# Reading side-chain changes in a minibinder for Nocardia acyl carrier protein

The target was acyl carrier protein from Nocardia.

Target sequence: MVAPEEPDGVDDKNSARLRSITAEVLEVDPADIDMGAHFYDDLGASSLEKAEILGRIEREFAVRLTDGSVENLDSLDDALVVVGTAGGAGE

Starting binder sequence: SELLARSLHAKIIIFREIATREPDSSPRLSGPAEERLRELERVFRAGAPDAVIERAVSRFMEAVTEMAKVHREEIREARRTGRKPGNQ

All structures and binding outcomes here were computed, and none was measured.

## 1. E17Q and E54Y

The first step combined E17Q in binder helix 1 with E54Y in helix 3, and the variant ranked far lower than the starting design. E17 had rested against target Y40 and hydrogen-bonded to it, while E54 had formed a salt bridge with target R64. Both mutations removed a negative charge, but no reliable binding arrangement emerged and their effects could not be separated.

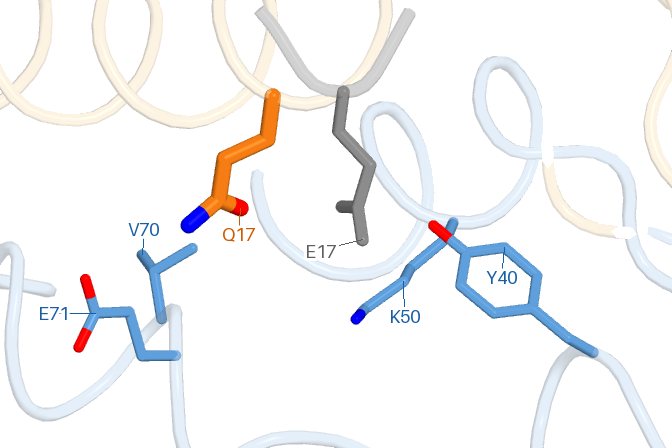
E17Q is shown with the old side chain in gray, the new one in orange, and target Y40, K50, V70 and E71 in blue. The close-ups each come from a single predicted structure, whose polar contacts are dashed; the text follows the consensus of the predictions, so the two can differ.

## 2. V57L

With V57L in helix 3, the modelled interface improved greatly. Valine had made no consistent contact with the target, whereas leucine lay against target R64. Arginine has a hydrocarbon stretch beneath its charged tip, and the longer leucine probably reached this surface. The variant became the incumbent, the best design so far and the base for further mutations.

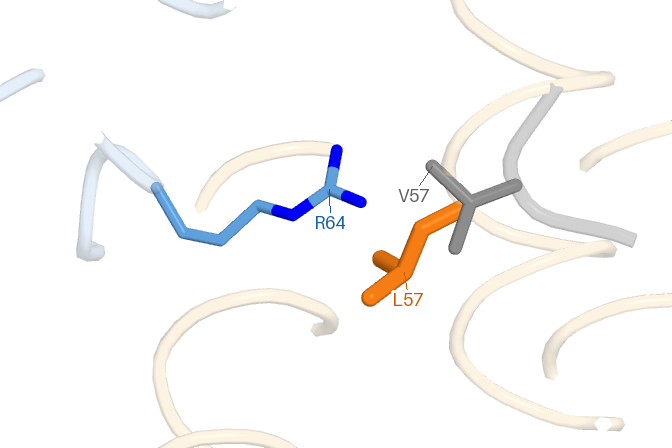
V57L is shown beside target R64.

## 3. H9R

H9R, in helix 1, came out far behind the incumbent in the prediction. Arginine kept histidine's contact with target D67 and added a salt bridge to it. Elsewhere, however, binder L57 parted from target R64, and binder V64 from target A51. In this background, the local gain may have come at the expense of how helix 3 sat.

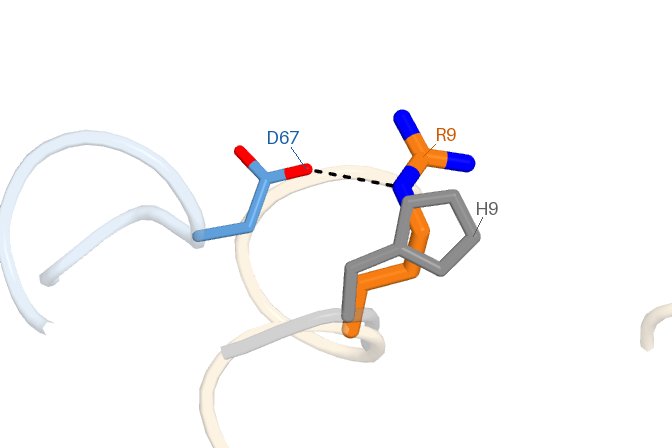
H9R appears with target D67.

## 4. E54P

The helix 3 mutation E54P underperformed badly in silico. The salt bridge to target R64 vanished, as did the contacts of binder L57, V64 and A68 with target R64, A51 and E52, respectively. Binder H9 gained a hydrogen bond to target D67, which did not compensate. Proline lacks both the charge and the backbone NH that helices use for hydrogen bonding, so either loss could have contributed.

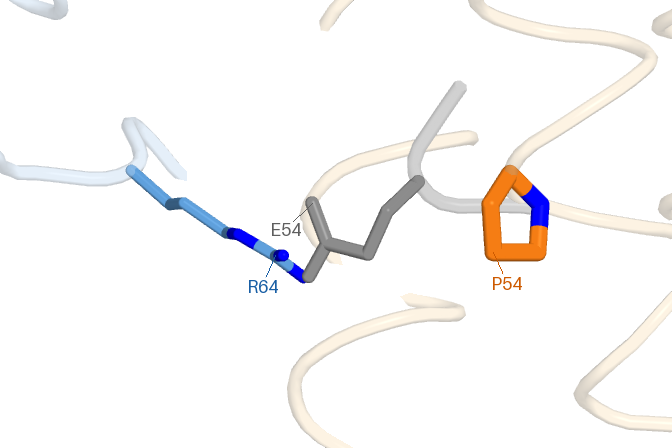
E54P is drawn next to target R64.

## 5. I14K and R21V

Together, I14K and R21V in helix 1 ranked far lower. In the incumbent, I14 had nestled against target L54 and V70, and R21 had lain along target Y40 and S47. The variant could not be placed with confidence. Lysine may have brought a charge into a nonpolar patch, or valine may have been too short to replace arginine.

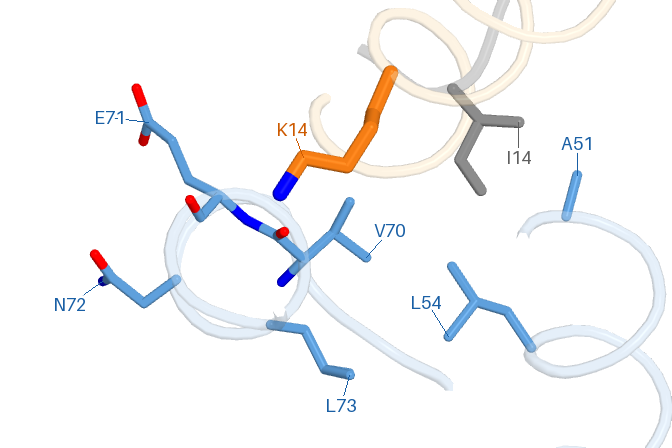
I14K is overlaid on the earlier design's pose, near target residues including A51, L54 and V70.

## 6. R6E and M61R

When R6E in helix 1 was paired with M61R in helix 3, the modelled interface deteriorated sharply. R6 had touched target T66 and D67, holding the latter through a salt bridge and a hydrogen bond between backbones. M61 had only grazed target A51, G55 and E58. Charge reversal beside D67 was a plausible cause, but no dependable complex was predicted and neither mutation was tested alone.

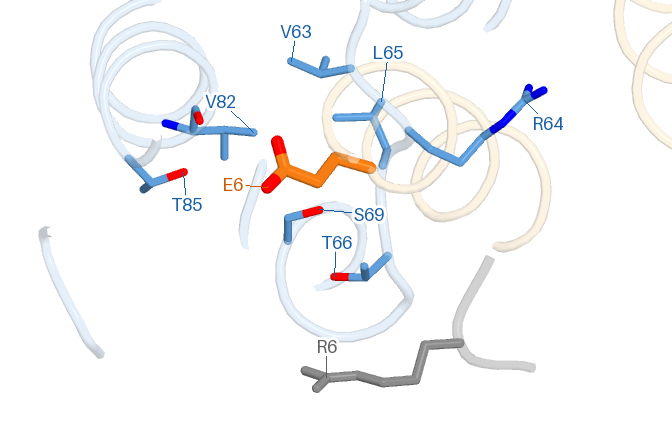
R6E is superimposed on the earlier design's pose, with target R64, L65 and T66 among its neighbours.

## 7. I18Q and I75Y

I18Q in helix 1 and I75Y in helix 3 jointly came out far behind in the prediction. I18 had covered target S47 and L48, while I75 had scarcely reached target E49. The variant's position on the target was uncertain. A polar amide was probably a poor partner for L48, although the bulky tyrosine could also have interfered.

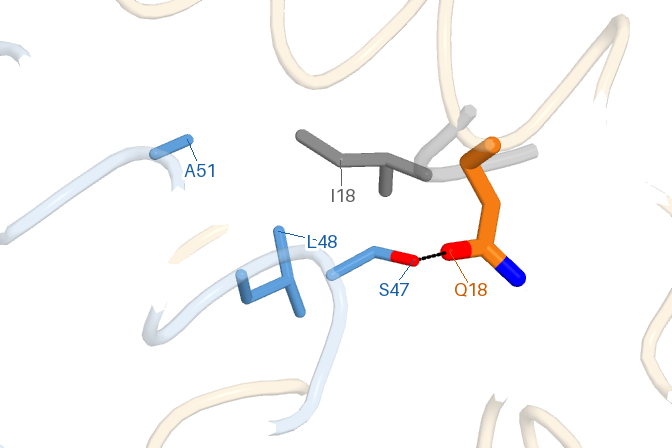
I18Q is shown with target S47, L48 and A51.

## 8. E54A

E54A, in helix 3, ranked far below the incumbent. As with proline, the salt bridge to target R64 disappeared, and binder L57, V64 and A68 lost the same contacts. Alanine suits helices well, so backbone strain was an unlikely common explanation. The missing acid, which may have held helix 3 in place, fitted both results better.

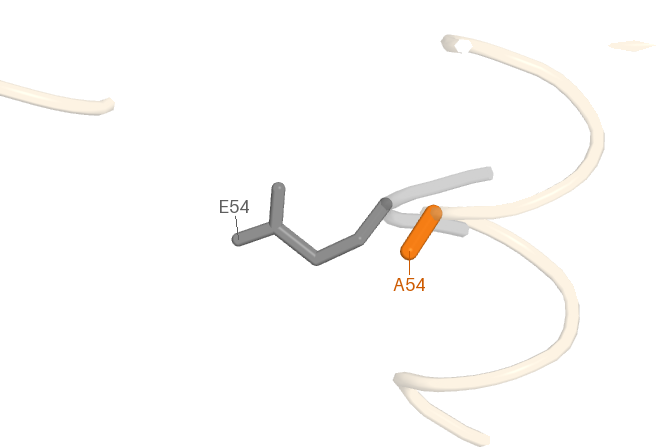
E54A is shown with the old binder laid onto the new pose and no target residue close enough to draw.

## 9. H9Y and E17Y

This step put H9Y and E17Y into helix 1, and the pair underperformed heavily in silico. H9 had touched target D67. The incumbent's E17 had formed a salt bridge with target K50 besides engaging target Y40. Tyrosine could not supply that charge and added bulk at both sites, but with no trustworthy model of the complex, the cause remained open.

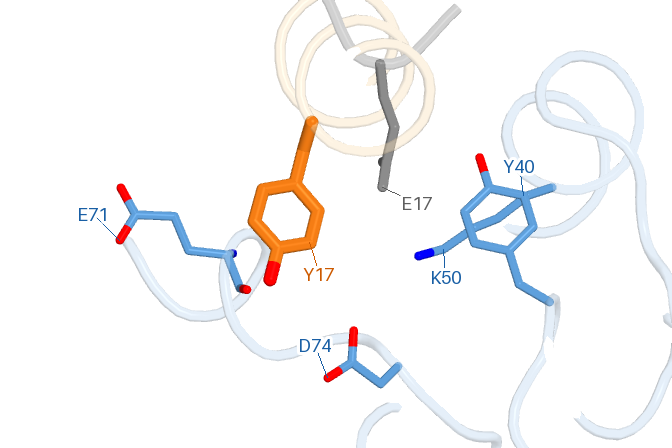
E17Y appears among target Y40, K50, E71 and D74.

## 10. E17K

With E17K alone in helix 1, the modelled interface deteriorated severely. Glutamate had complemented both the hydrogen-bonding Y40 and the positive K50 of the target. The lysine variant yielded no convincing bound arrangement, plausibly because attraction to K50 had become repulsion.

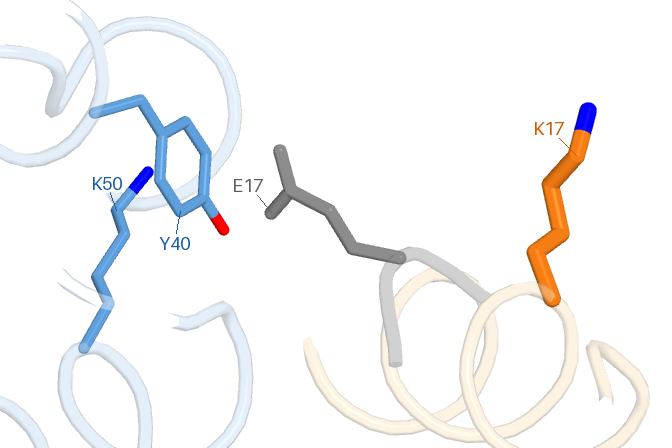
E17K is laid onto the earlier design's pose beside target Y40 and K50.

## 11. I14M

I14M, in helix 1, ranked lower than the incumbent. Methionine retained the contact with target L54 but exchanged target V70 for A51. Both side chains are nonpolar, so shape probably mattered: branched isoleucine may have filled this space better than a longer, more flexible chain.

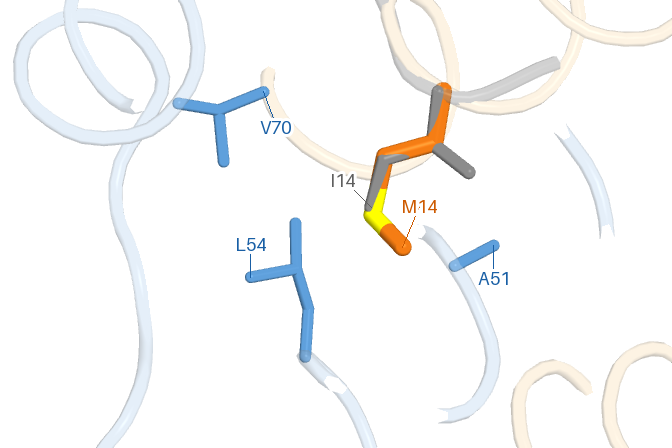
I14M is drawn with target A51, L54 and V70.

## 12. E17R

E17R in helix 1 left the design far behind in the prediction. Arginine can donate hydrogen bonds, but it could not reproduce glutamate's salt bridge with target K50 next to Y40, and the binder again found no reliable placement. Read alongside E17K, this suggested that the site disfavored a positive side chain.

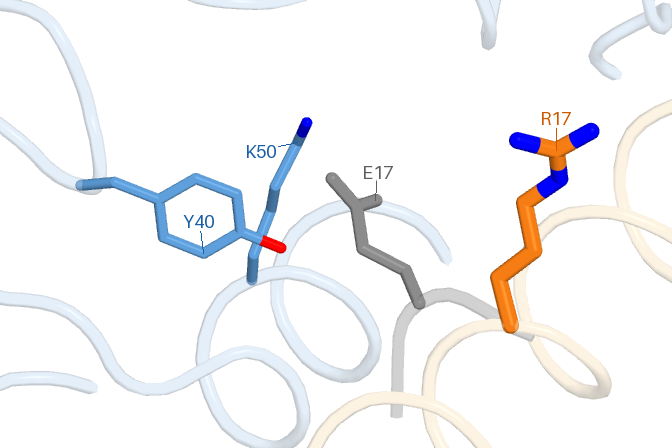
E17R is overlaid on the earlier design's pose with target Y40 and K50.

## 13. E54W and R72Y

A variant carrying E54W and R72Y, both in helix 3, ranked far lower. E54 had paired with target R64, and R72 with target E52. Neutral aromatic rings could form neither salt bridge, which may explain why the predicted complex was poorly defined. The share due to R72Y was unknown.

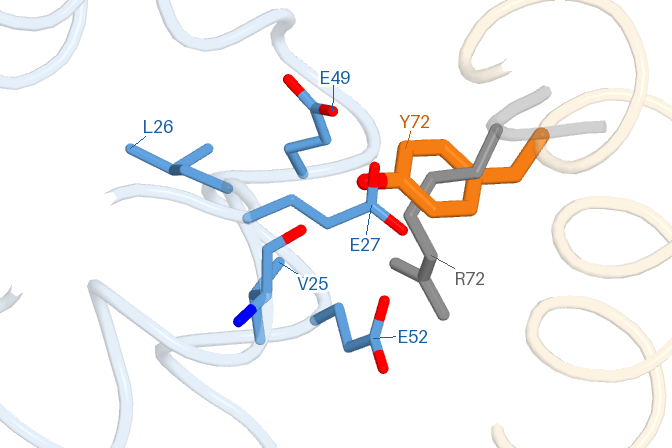
R72Y is superimposed on the earlier design's pose, near target residues including E27, E49 and E52.

## 14. H9R and S58D

H9R in helix 1, now accompanied by S58D in helix 3, outperformed the incumbent in silico. R9 again added a salt bridge to target D67. Where serine had only brushed target R64, D58 formed a salt bridge with it, while binder E54 gave up its own.

Since H9R alone had ranked far lower, D58 may have steadied helix 3 enough to accommodate the arginine. S58D was never tested alone, so its independent effect was unknown. Both mutations were carried forward.

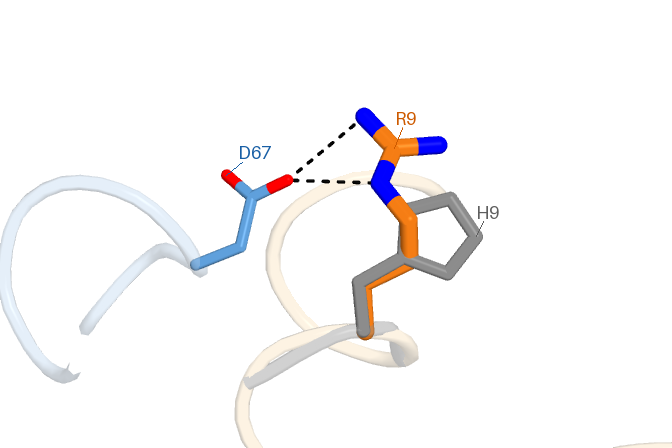
H9R is shown alongside target D67.

## 15. S25L

S25L changed a binder loop following helix 1, and the modelled interface improved. Serine had lacked a lasting partner, whereas leucine settled against target L48. Binder E22 lost its hydrogen bonding to target S47, so the added nonpolar contact apparently outweighed those polar interactions. This variant became the incumbent.

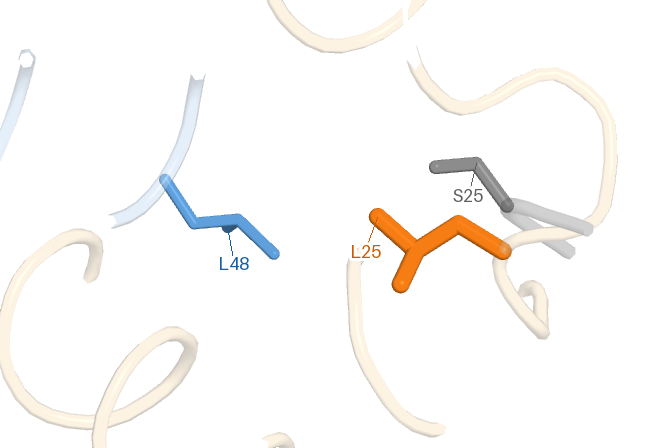
S25L appears beside target L48.

## 16. M61Q

M61Q, in helix 3, ranked about level with the incumbent. Methionine had only skimmed target A51, G55 and E58, while glutamine hydrogen-bonded to the A51 backbone and sat against G55. Target A51 also gained contact with binder I14 but lost it with binder V64. These changes may have cancelled out, and M61 was retained.

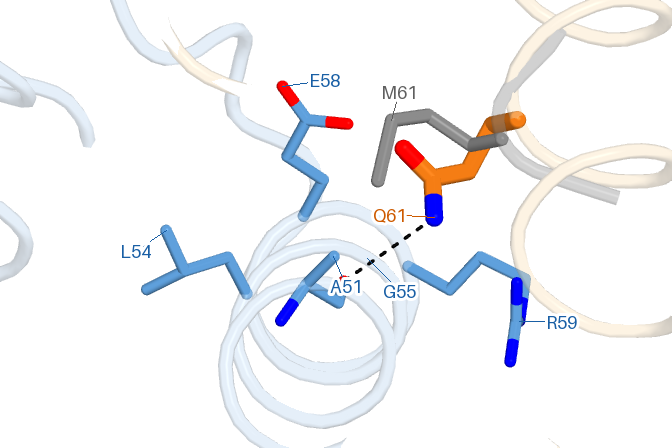
M61Q is drawn among target A51, L54, G55, E58 and R59.

## 17. L57Y

With L57Y in helix 3, the design underperformed by a wide margin in silico. Tyrosine still leaned on target R64. Binder S7 gained a hydrogen bond to the target L65 backbone, I14 reached target A51, and R72 formed a salt bridge with target E49. Meanwhile, binder R6 lost its close packing with target D67, and E54 lost a backbone hydrogen bond to target R64. The larger ring may have shifted the binder, though the contacts did not clearly explain so large a drop.

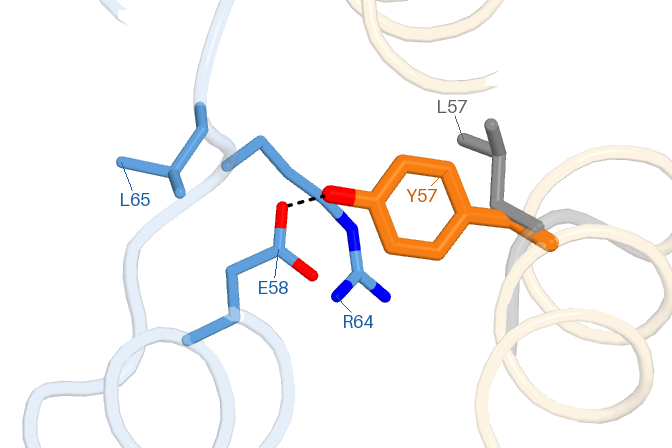
L57Y is shown with target E58, R64 and L65.

## The best design and what the predictions favored

The best design carried H9R, S25L, V57L and S58D. It ranked far higher than the start, and its interface was predicted with confidence.

Final binder sequence: SELLARSLRAKIIIFREIATREPDLSPRLSGPAEERLRELERVFRAGAPDAVIERALDRFMEAVTEMAKVHREEIREARRTGRKPGNQ

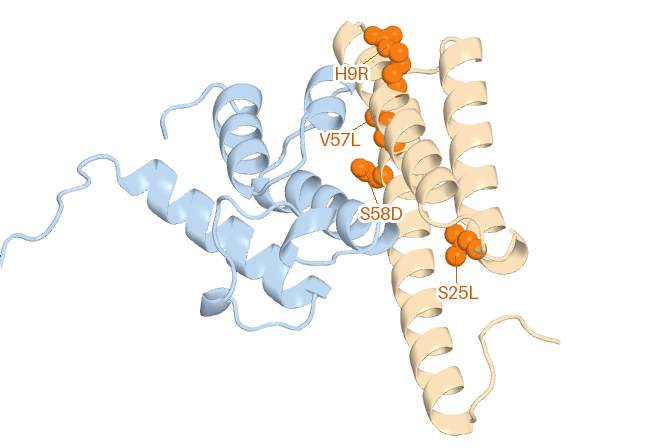
The final complex is shown with the target in pale blue, the binder in pale orange, and side chains that differ from the start as orange spheres.

Along binder helix 1, the predictions favored nonpolar side chains: A10 and I13 against target V70, I14 against target L54, and I18 against target S47 and L48. Charged residues flanked them, with R6 and R9 at target D67, K11 at target E58, and R21 along target Y40. At position 17, glutamate was preferred, engaging both Y40 and K50 of the target.

Target R64 was best served by leucine at binder position 57 with acids at 54 and 58. Target L48 was covered by the loop leucine at 25 together with binder M67, A68 and H71. Farther along helix 3, R72 and R76 complemented target E52 and E27.

The predictions disfavored a positive charge at 17, loss of the acid at 54 in the backgrounds tested, methionine at 14, and either the smaller valine or the larger tyrosine at 57. Added polar contacts did not guarantee stronger predicted binding, and had to be weighed against the packing lost elsewhere.